Mutants of a minibinder against the flagellar FliJ protein

The target was the flagellar FliJ protein from Planctomycetota, in a sequence that may be one domain of it.

Target sequence: MKEHRKRHQRICRIRDIEQNRLLALLGELAKIENTLLQLQSKQKQLITTRDKQLETSHAQSVTSQQNILVWLERTSETIQSLDNEIQLNDKQRRQAADRISKKQTRIKSLERLAERIQEMIKAEFENQQMLIADENAMKDYARN

Starting minibinder: MSEETRATIRRALRRALRRARRQGGRSVPDVIAQLAVSLLDSGESDGASPEELLDFMDELADA

Here is the predicted structure of the unmutated complex.
């Protein structure tokens, strides 16, 4: 009984540590998702601006078209750089999600183990009460 | 778990307990629990199940 109770306490302590680490991972994931939203919003704005400029560029003078072409090249490079950052952050998001999933599974396993130990504690207590009742019944029978 | 892995875990626990004594304020159960979580996260338990690792850590705690 004391051994099972001690083991139960130890498993619950480990489960609590895992829960706290899960909360930290969820916070990390939220930060990555916010960064992705910001990068995607910026990239979408640049793509929209570039496409609008392309629609109007043919109506410009030759000198203005040369300046627009330089700007378009620079803007396309920035869009590509943002795409690279988005891909990197999305990889990090998937890695964090995988760690979260694995930790959630482990927490559930620890919870099931703790439940089994509690059941064993309850069964041992009930068995002890039954043995006490049987011993008392034997004593009463022998007296009578 | 291999005897080599068990010996490595035993050494890691002794180092963690020595560190905790120098710094103070950490109980033996806390040190053992933190080490167990770290081993599960790193996979350095030689493919042992969480239950198998916890049984070994219980054995070490009683020693």
């Amino acid at each position: 009984m004391k051994e099972h109770r001690k083991r139960h306490q130890r498993i619950c302590r480990i489960r609590d540590i895992e829960q706290n680490r899960l909360l930290a991972l969820l916070g990390e994931l939220a930060k990555i998702e916010n960064t992705l939203l910001q990068l995607q919003s910026k990239q979408k704005q640049l793509i929209t601006t570039r496409d609008k400029q392309l629609e109007t560029s043919h109506a410009q003078s030759v000198t203005s078209q040369q300046n627009i072409l330089v700007w378009l090249e620079r803007t396309s490079e920035t869009i590509q750089s943002l795409d690279n950052e988005i891909q990197l952050n999305d990889k990090q998001r998937r890695q964090a999600a995988d760690r979260i999933s694995k930790k959630q599974t482990r927490i559930k396993s620890l919870e099931r183990l703790a439940e089994r130990i509690q059941e064993m504690i309850k069964a041992e207590f009930e068995n002890q009460q039954m043995l006490i009742a049987d011993e008392n019944a034997m004593k009463d029978y022998a007296r009578n | 778990m291999s005897e080599e892995t068990r010996a490595t875990i035993r050494r890691a626990l002794r180092r963690a307990l020595r560190r905790a004594r120098r710094q103070g304020g950490r109980s033996v159960p806390d040190v053992i629990a933190q080490l167990a979580v770290s081993l599960l996260d790193s996979g350095e338990s030689d493919g042992a199940s969480p239950e198998e690792l916890l049984d070994f850590m219980d054995e070490l705690a009683d020693a």

Every structure and every outcome described here was computed, and no binding has been measured in the laboratory.

The first mutant combined R19E and V37P. Predicted affinity fell, so the starting design remained the best design so far. Arg19, on the binder's first helix, had made no steady contact with the target. Val37, on the second helix, had rested against target residues Ile17, Glu18 and Arg21. The mutant had no reliable predicted placement, so its new contacts cannot be read. A likely reason is that proline disrupts the middle of a helix, though the two mutations were not separated.

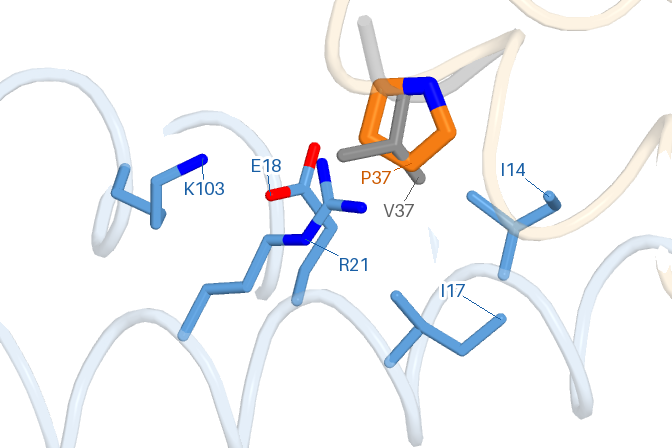
V37P in the binder, with the old side chain in gray, the new one in orange and target residues Ile14, Ile17, Glu18, Arg21 and Lys103 in blue. The close-ups each come from a single predicted structure, whose polar contacts are dashed; the description keeps to bonds found in a majority of the models.

The second mutant carried S38W and A61R. Predicted binding was reduced, and neither mutation was kept. On the second helix, Ser38 had only grazed the target's Arg21, and the much larger Trp38 did no more than that. On the third helix, Ala61 had sat at the edge of the target's Arg10; Arg61 placed a second positive charge beside it. That repulsion may have contributed. Binder residues Pro50 and Leu54 gained contacts with the target's Leu110 and Arg10, respectively, but these did not rescue the prediction.

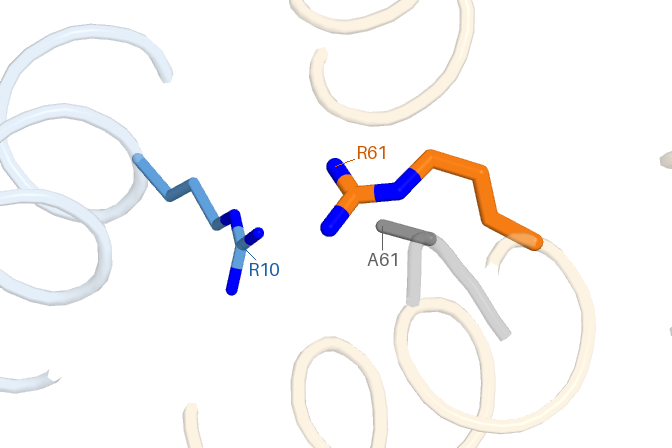
A61R in the binder, shown with target residue Arg10.

Next came V37I, L40A and L54F together. The triple mutant was predicted to be strongly damaging. In the best design so far, Val37 lay against the target's Ile17, Glu18 and Arg21, Leu40 covered Arg106 while its backbone hydrogen-bonded to the same residue, and Leu54 on the third helix met Ile14. No dependable placement emerged for the mutant. Alanine's short side chain probably covers Arg106 less well than leucine's, but the loss cannot be assigned to any one of the three.

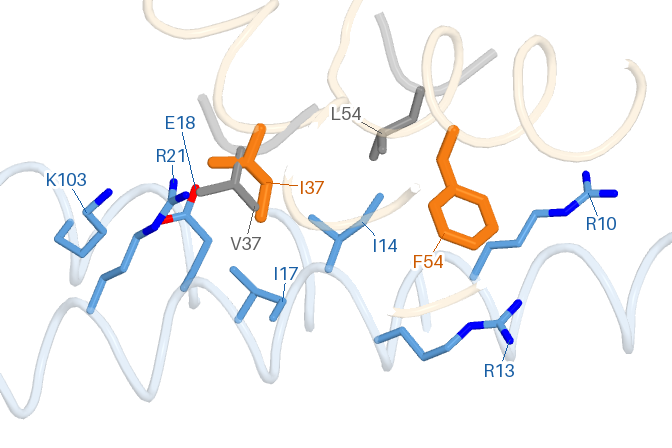
V37I and L54F in the binder, shown with target residues Arg10, Arg13, Ile14, Ile17, Glu18, Arg21 and Lys103.

Another triple mutant joined L40D, D41S and E51L. It was expected to reduce affinity, and the starting design was retained. Asp41 had formed salt bridges with the target's Arg21, Lys103 and Arg106, despite lying near the like-charged Glu18; Ser41 had no steady contact. Glu51 had paired with Arg7 and Arg116 and touched Leu113, whereas Leu51 met Met120. Asp40 found a salt bridge with Arg112 and a hydrogen bond to Ser109, but the whole binder had moved. Losing two acids from a surface rich in arginine is a plausible cause.

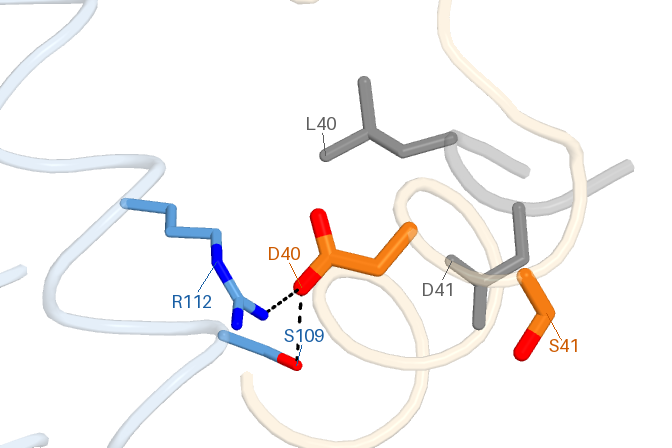
L40D and D41S in the binder, with the old binder laid onto the new placement, shown with target residues Ser109 and Arg112.

The next mutant paired L40E with D41E. Predicted affinity fell sharply. Both positions lie near the end of the second helix: Leu40 had covered the target's Arg106, and Asp41 had bridged Arg21, Lys103 and Arg106. With no trustworthy placement for the mutant, it is unclear what the two glutamates would have touched. Negative charge was still available here, so charge alone does not explain the result; the longer side chain at position 41 or the lost hydrophobic one at position 40 may matter.

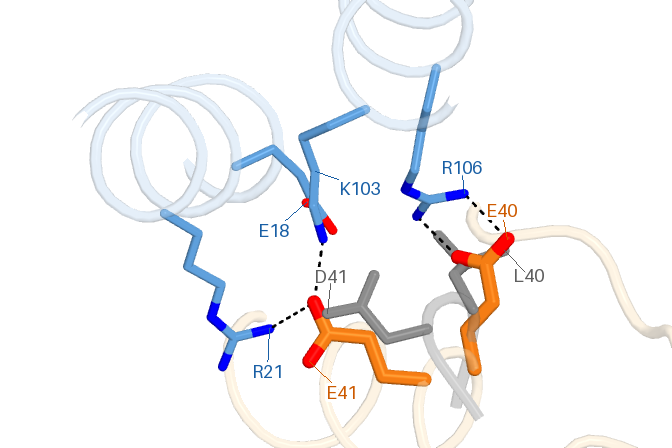
L40E and D41E in the binder, shown with target residues Glu18, Arg21, Lys103 and Arg106.

Q34N and S38D were then introduced together on the second helix. Predicted binding was improved, and this double mutant became the best design so far, with both mutations carried forward. Gln34 had rested on the target's Ile17; Asn34 kept that contact and added a hydrogen bond to Arg21. Ser38 had hardly reached Arg21, while Asp38 formed a salt bridge with it. An acid facing an arginine is a natural match and probably helped, although the pair was not tested apart. Pro50 and Leu54 also gained contacts with the target's Leu110 and Arg10.

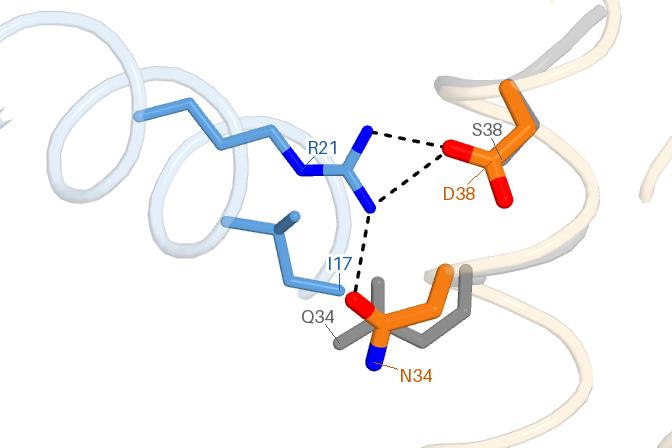
Q34N and S38D in the binder, shown with target residues Ile17 and Arg21.

On that background, D38N was combined with D41E. The outcome was a large drop in predicted affinity. Asn38 still hydrogen-bonded to the target's Arg21, but the salt bridge was gone. Glu41 held its salt bridges with Arg21 and Lys103, lost the one with Arg106, and stayed near Glu18. New contacts from Ala36 to Ile14 and from Glu51 to Arg116 did not make up for this. The neutral side chain at position 38 probably gave a weaker partner for Arg21, but the size of the drop remains only partly explained.

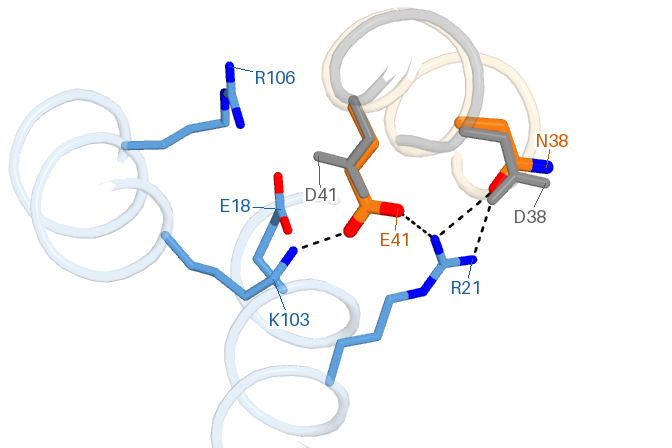
D38N and D41E in the binder, shown with target residues Glu18, Arg21, Lys103 and Arg106.

P29K and D41N made up the next mutant. Together they were predicted to be highly damaging, and the best design so far was unchanged. Pro29, at the start of the second helix, had sat against the target's Arg13; Asp41 had bridged Arg21, Lys103 and Arg106. The model offered no firm placement for the mutant. Both mutations made the binder less negative where it faces basic target residues, which is the simplest explanation, without showing which one cost more.

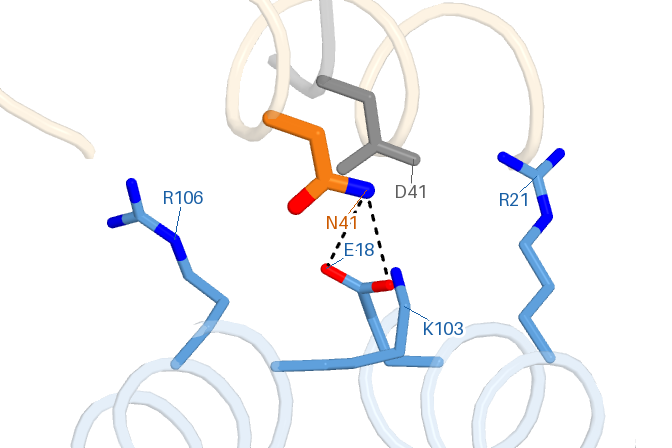
D41N in the binder, shown with target residues Glu18, Arg21, Lys103 and Arg106.

N34Q and P50I followed, the first restoring the original residue at position 34. This mutant was predicted to be advantageous and became the best design so far, now carrying Gln34, Asp38 and Ile50. Gln34 kept both the contact with the target's Ile17 and the hydrogen bond to Arg21. At the start of the third helix, Ile50 rested on Leu110, as Pro50 had. Glu51 lost a contact with Arg7. Since so little changed, the contacts do not really explain the gain.

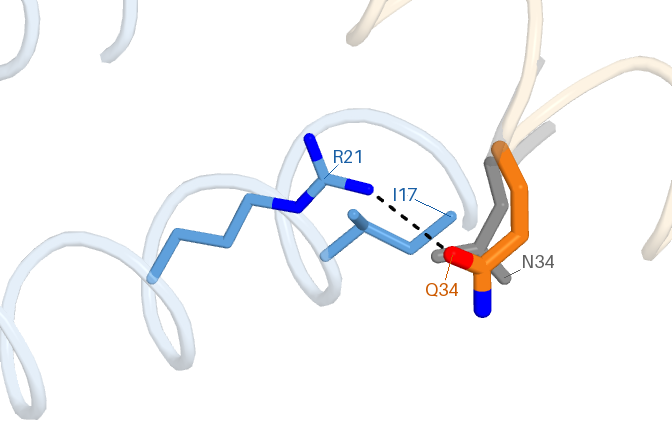
N34Q in the binder, shown with target residues Ile17 and Arg21.

Three mutations came next: Q34N, L40M and I50V. Predicted affinity rose again, and all three were carried forward. Asn34 kept its hydrogen bond to the target's Arg21 but no longer rested on Ile17. Met40 preserved what Leu40 had provided, covering Arg106 and hydrogen-bonding to it through the backbone. Val50 touched Ile14 as well as Leu110, where Ile50 had met only Leu110. That extra hydrophobic contact may have helped, but the three effects were not isolated.

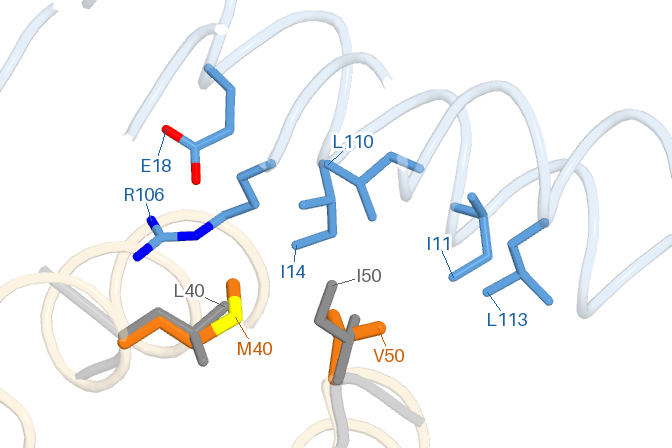
L40M and I50V in the binder, shown with target residues Ile11, Ile14, Glu18, Arg106, Leu110 and Leu113.

The following mutant contained D38E, V50F and L54E. Predicted binding was severely reduced. The binder settled in a different place, where Glu38 had lost the salt bridge to the target's Arg21 and only brushed Arg7. Phe50 still met Ile14 and Leu110, and also reached Glu18. Leu54 had rested on Arg10 and Ile14; Glu54 instead formed a salt bridge with Arg106. Replacing a hydrophobic side chain with a charged one beside Ile14 may have favored the shift, though any of the three could have contributed.

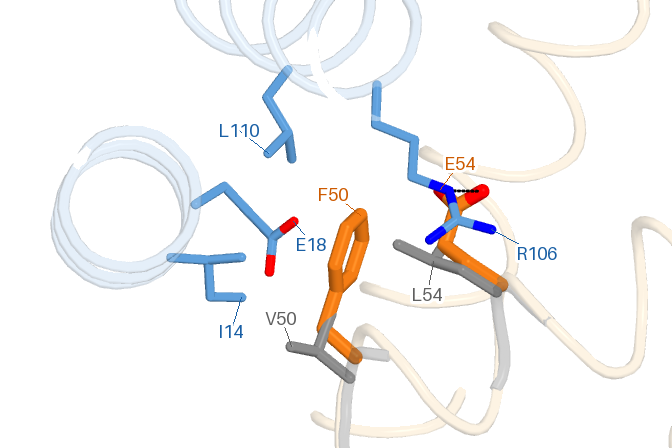
V50F and L54E in the binder, with the old binder laid onto the new placement, shown with target residues Ile14, Glu18, Arg106 and Leu110.

D30W and D41N were then tried together. The mutant was expected to reduce affinity, and neither mutation was kept. Asp30, near the start of the second helix, had a salt bridge with the target's Arg13; Trp30 had no steady contact. Asn41 kept only a hydrogen bond to Arg106 in place of three salt bridges. Pro29 came away from Arg13 and Met40 from Arg106, while Asn34 regained Ile17. The removal of two negative charges beside basic residues fits the decline.

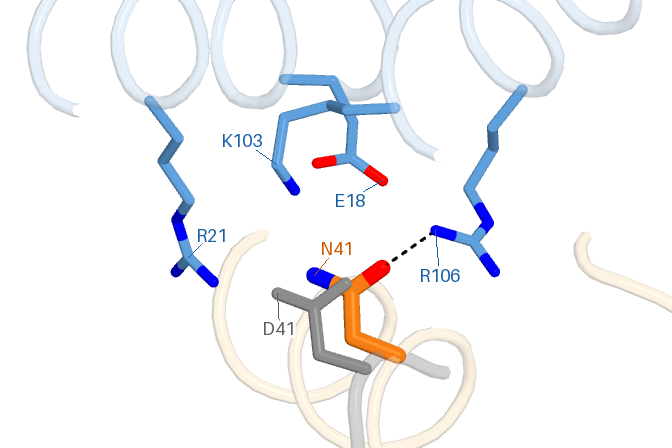
D41N in the binder, shown with target residues Glu18, Arg21, Lys103 and Arg106.

D30E was next paired with L54I. Predicted affinity dropped by a wide margin. Glu30 kept the acid yet lost the salt bridge with the target's Arg13, perhaps because its longer side chain did not suit the site. Ile54 still met Arg10 and Ile14, as Leu54 had. Elsewhere, Val37 and Val50 both lost Ile14 and Glu51 lost its salt bridge with Arg10, while Asp55 gained one with Arg7. These exchanges do not fully account for so large a fall.

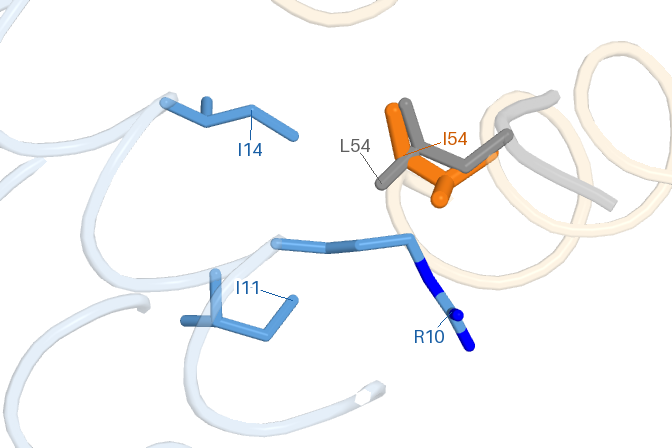
L54I in the binder, shown with target residues Arg10, Ile11 and Ile14.

E51M and D55Q changed two residues on the third helix. The combination was predicted to be strongly damaging. Glu51 had paired with the target's Arg7 and Arg10 while touching Ile11 and Leu113, and Asp55 had bridged Arg10. Neither replacement can form a salt bridge, and the mutant's placement was too uncertain to show what they did instead. The loss of two acids facing arginines is a reasonable explanation, with the share of each unknown.

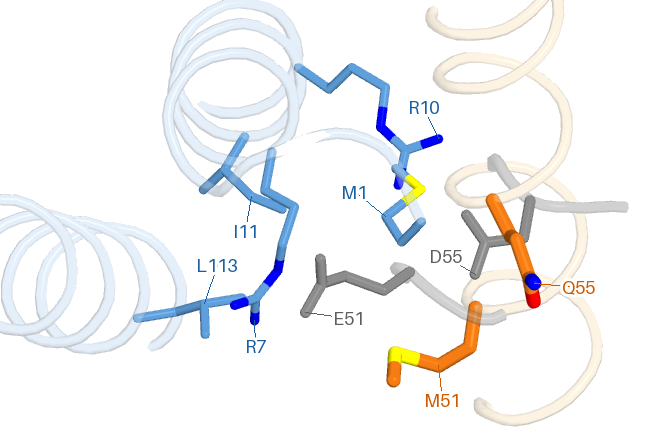
E51M and D55Q in the binder, laid onto the earlier design's placement, shown with target residues Met1, Arg7, Arg10, Ile11 and Leu113.

The next mutant held D41S and V50F. Predicted binding was greatly reduced. Asp41 had linked to the target's Arg21, Lys103 and Arg106, and serine has no charge with which to replace those salt bridges. Val50 had rested on Ile14 and Leu110; phenylalanine is also hydrophobic but considerably larger. As the mutant's placement could not be trusted, the cost of that added bulk cannot be told apart from the cost of the missing charge.

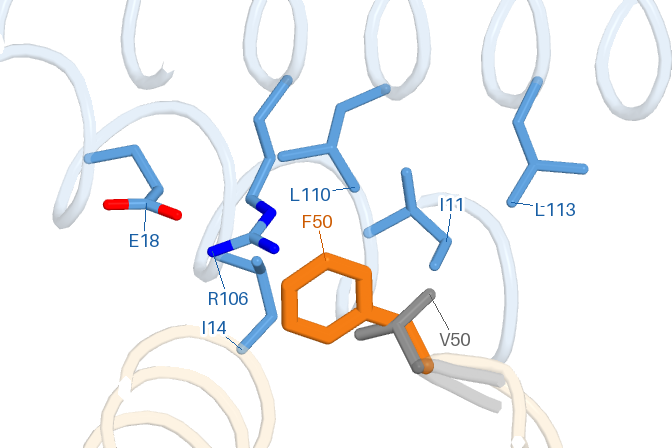
V50F in the binder, shown with target residues Ile11, Ile14, Glu18, Arg106, Leu110 and Leu113.

P29A and A36G altered two small residues of the second helix. The pair caused a large fall in predicted affinity. Ala29 still rested on the target's Arg13, as Pro29 had, while Gly36 gave up a marginal contact with Ile14. Changes reached the third helix: Glu51 exchanged its salt bridges with Arg7 and Arg10 for one with Arg116, and Val50 left Ile14. Glycine tends to loosen helices, which may underlie this rearrangement, but the role of P29A is unresolved.

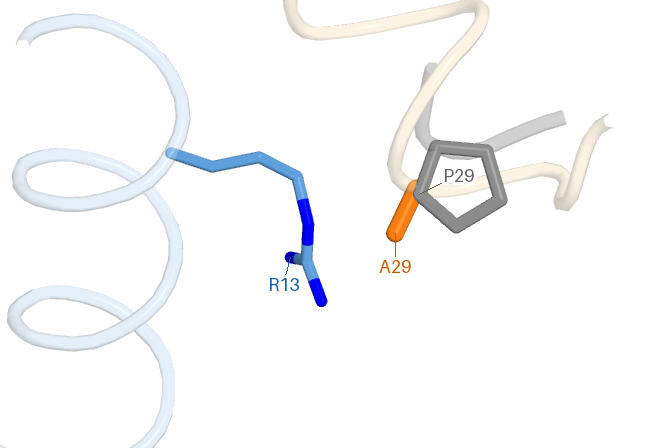
P29A in the binder, shown with target residue Arg13.

E51R and L54Y were combined on the third helix. The mutant was predicted to be highly damaging. Glu51 had bridged the target's Arg7 and Arg10, so Arg51 would put positive charge where negative charge had been welcome. Leu54 had lain against Arg10 and Ile14, a spot where tyrosine brings more bulk and a polar group. No reliable placement was obtained, but the charge reversal alone gives a plausible reason for trouble.

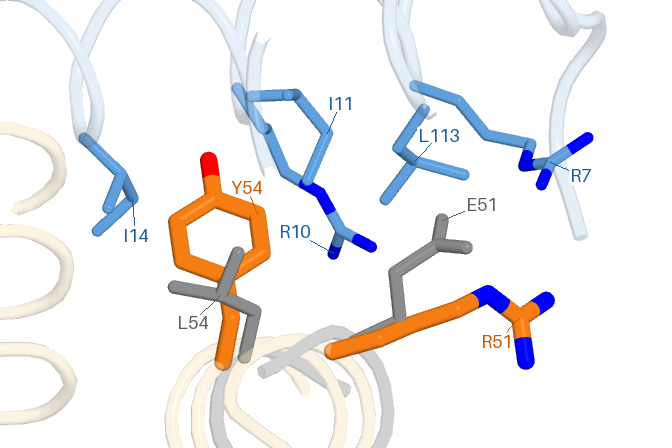
E51R and L54Y in the binder, laid onto the earlier design's placement, shown with target residues Arg7, Arg10, Ile11, Ile14 and Leu113.

Another mutant brought together D41Y, E51Y and L54E. Predicted affinity again fell heavily. The two tyrosines replaced acids that had bridged the target's Arg21, Lys103 and Arg106 from position 41, and Arg7 and Arg10 from position 51. Glu54 replaced a leucine that had touched Arg10 and Ile14. The model gave no convincing placement. Moving negative charge away from two positions that had used it probably hurt, and the new acid at position 54 evidently did not compensate in the prediction.

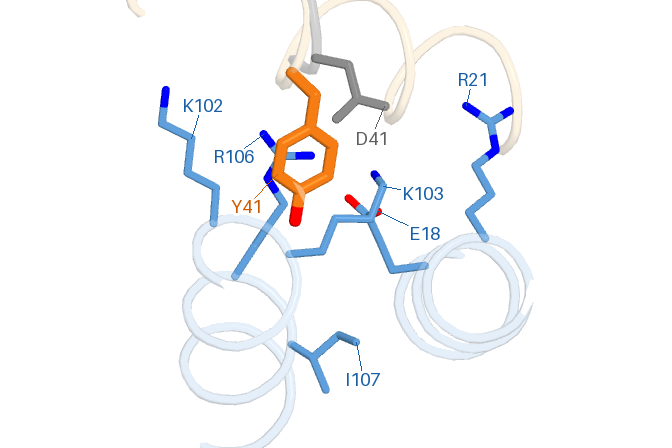
D41Y in the binder, laid onto the earlier design's placement, shown with target residues Glu18, Arg21, Lys102, Lys103, Arg106 and Ile107.

The last mutant combined A33H, D38I and D41E, all on the second helix. It was expected to reduce affinity greatly. Ala33 had rested on the target's Arg13, Asp38 had bridged Arg21, and Asp41 had bridged Arg21, Lys103 and Arg106. The mutant's own contacts could not be established. Isoleucine cannot form the salt bridge that Asp38 made, which is a likely part of the loss, but the three mutations remain entangled.

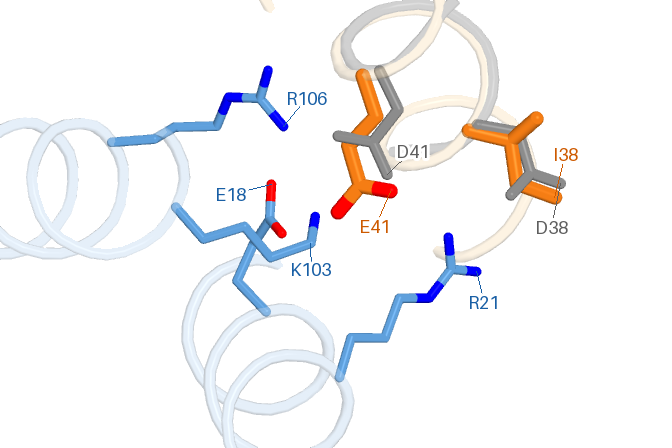
D38I and D41E in the binder, laid onto the earlier design's placement, shown with target residues Glu18, Arg21, Lys103 and Arg106.

The overall best was therefore the mutant that had added Q34N, L40M and I50V. Relative to the start it carried Q34N, S38D, L40M and P50V, and its predicted affinity was far higher.

Final design: MSEETRATIRRALRRALRRARRQGGRSVPDVIANLAVDLMDSGESDGASVEELLDFMDELADA

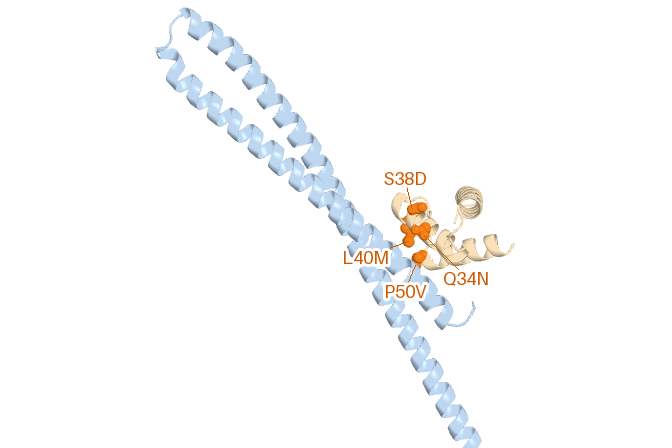
The whole final complex, with the target in pale blue, the binder in pale orange and the side chains that differ from the start as orange spheres.

The predictions favor a binder that sets acids against this target's arginines and lysine, with compact hydrophobic side chains between them. On the binder's second helix, Asp38 faced the target's Arg21, and Asp41 faced Arg21, Lys103 and Arg106. Every mutant that changed either aspartate in the improved designs did worse, including those with glutamate, so the predictions favor aspartate specifically. Asp30, opposite Arg13, followed the same pattern with tryptophan and glutamate. Because all these mutations came in combinations, the cost of each remains uncertain.

On the third helix, Glu51 served Arg7 and Arg10 while touching Ile11 and Leu113; leucine, methionine, arginine and tyrosine all appeared in weaker predicted designs. Asp55 and Asp58 also faced Arg10. Asp55 was tested only once, alongside a change at Glu51, and Asp58 was never changed.

The hydrophobic part centered on the target's Ile14, Ile17 and Leu110. Val37 and Leu54 are best left alone on present evidence, since every mutant altering them fared worse, even when the new residue was also hydrophobic. Position 50 accepted isoleucine and then valine in improved designs, while both mutants with phenylalanine declined. At position 40, leucine and methionine both covered Arg106, whereas alanine, aspartate and glutamate occurred only in weaker predicted designs. Position 34 appears flexible: asparagine and glutamine each featured in gains, and both could hydrogen-bond to Arg21.

What to avoid follows from this: added positive charge facing the arginines, neutral replacements for the contacting acids, and proline or glycine within the second helix. The last two warnings rest on single mutants that each carried a second mutation, so they are cautions more than rules.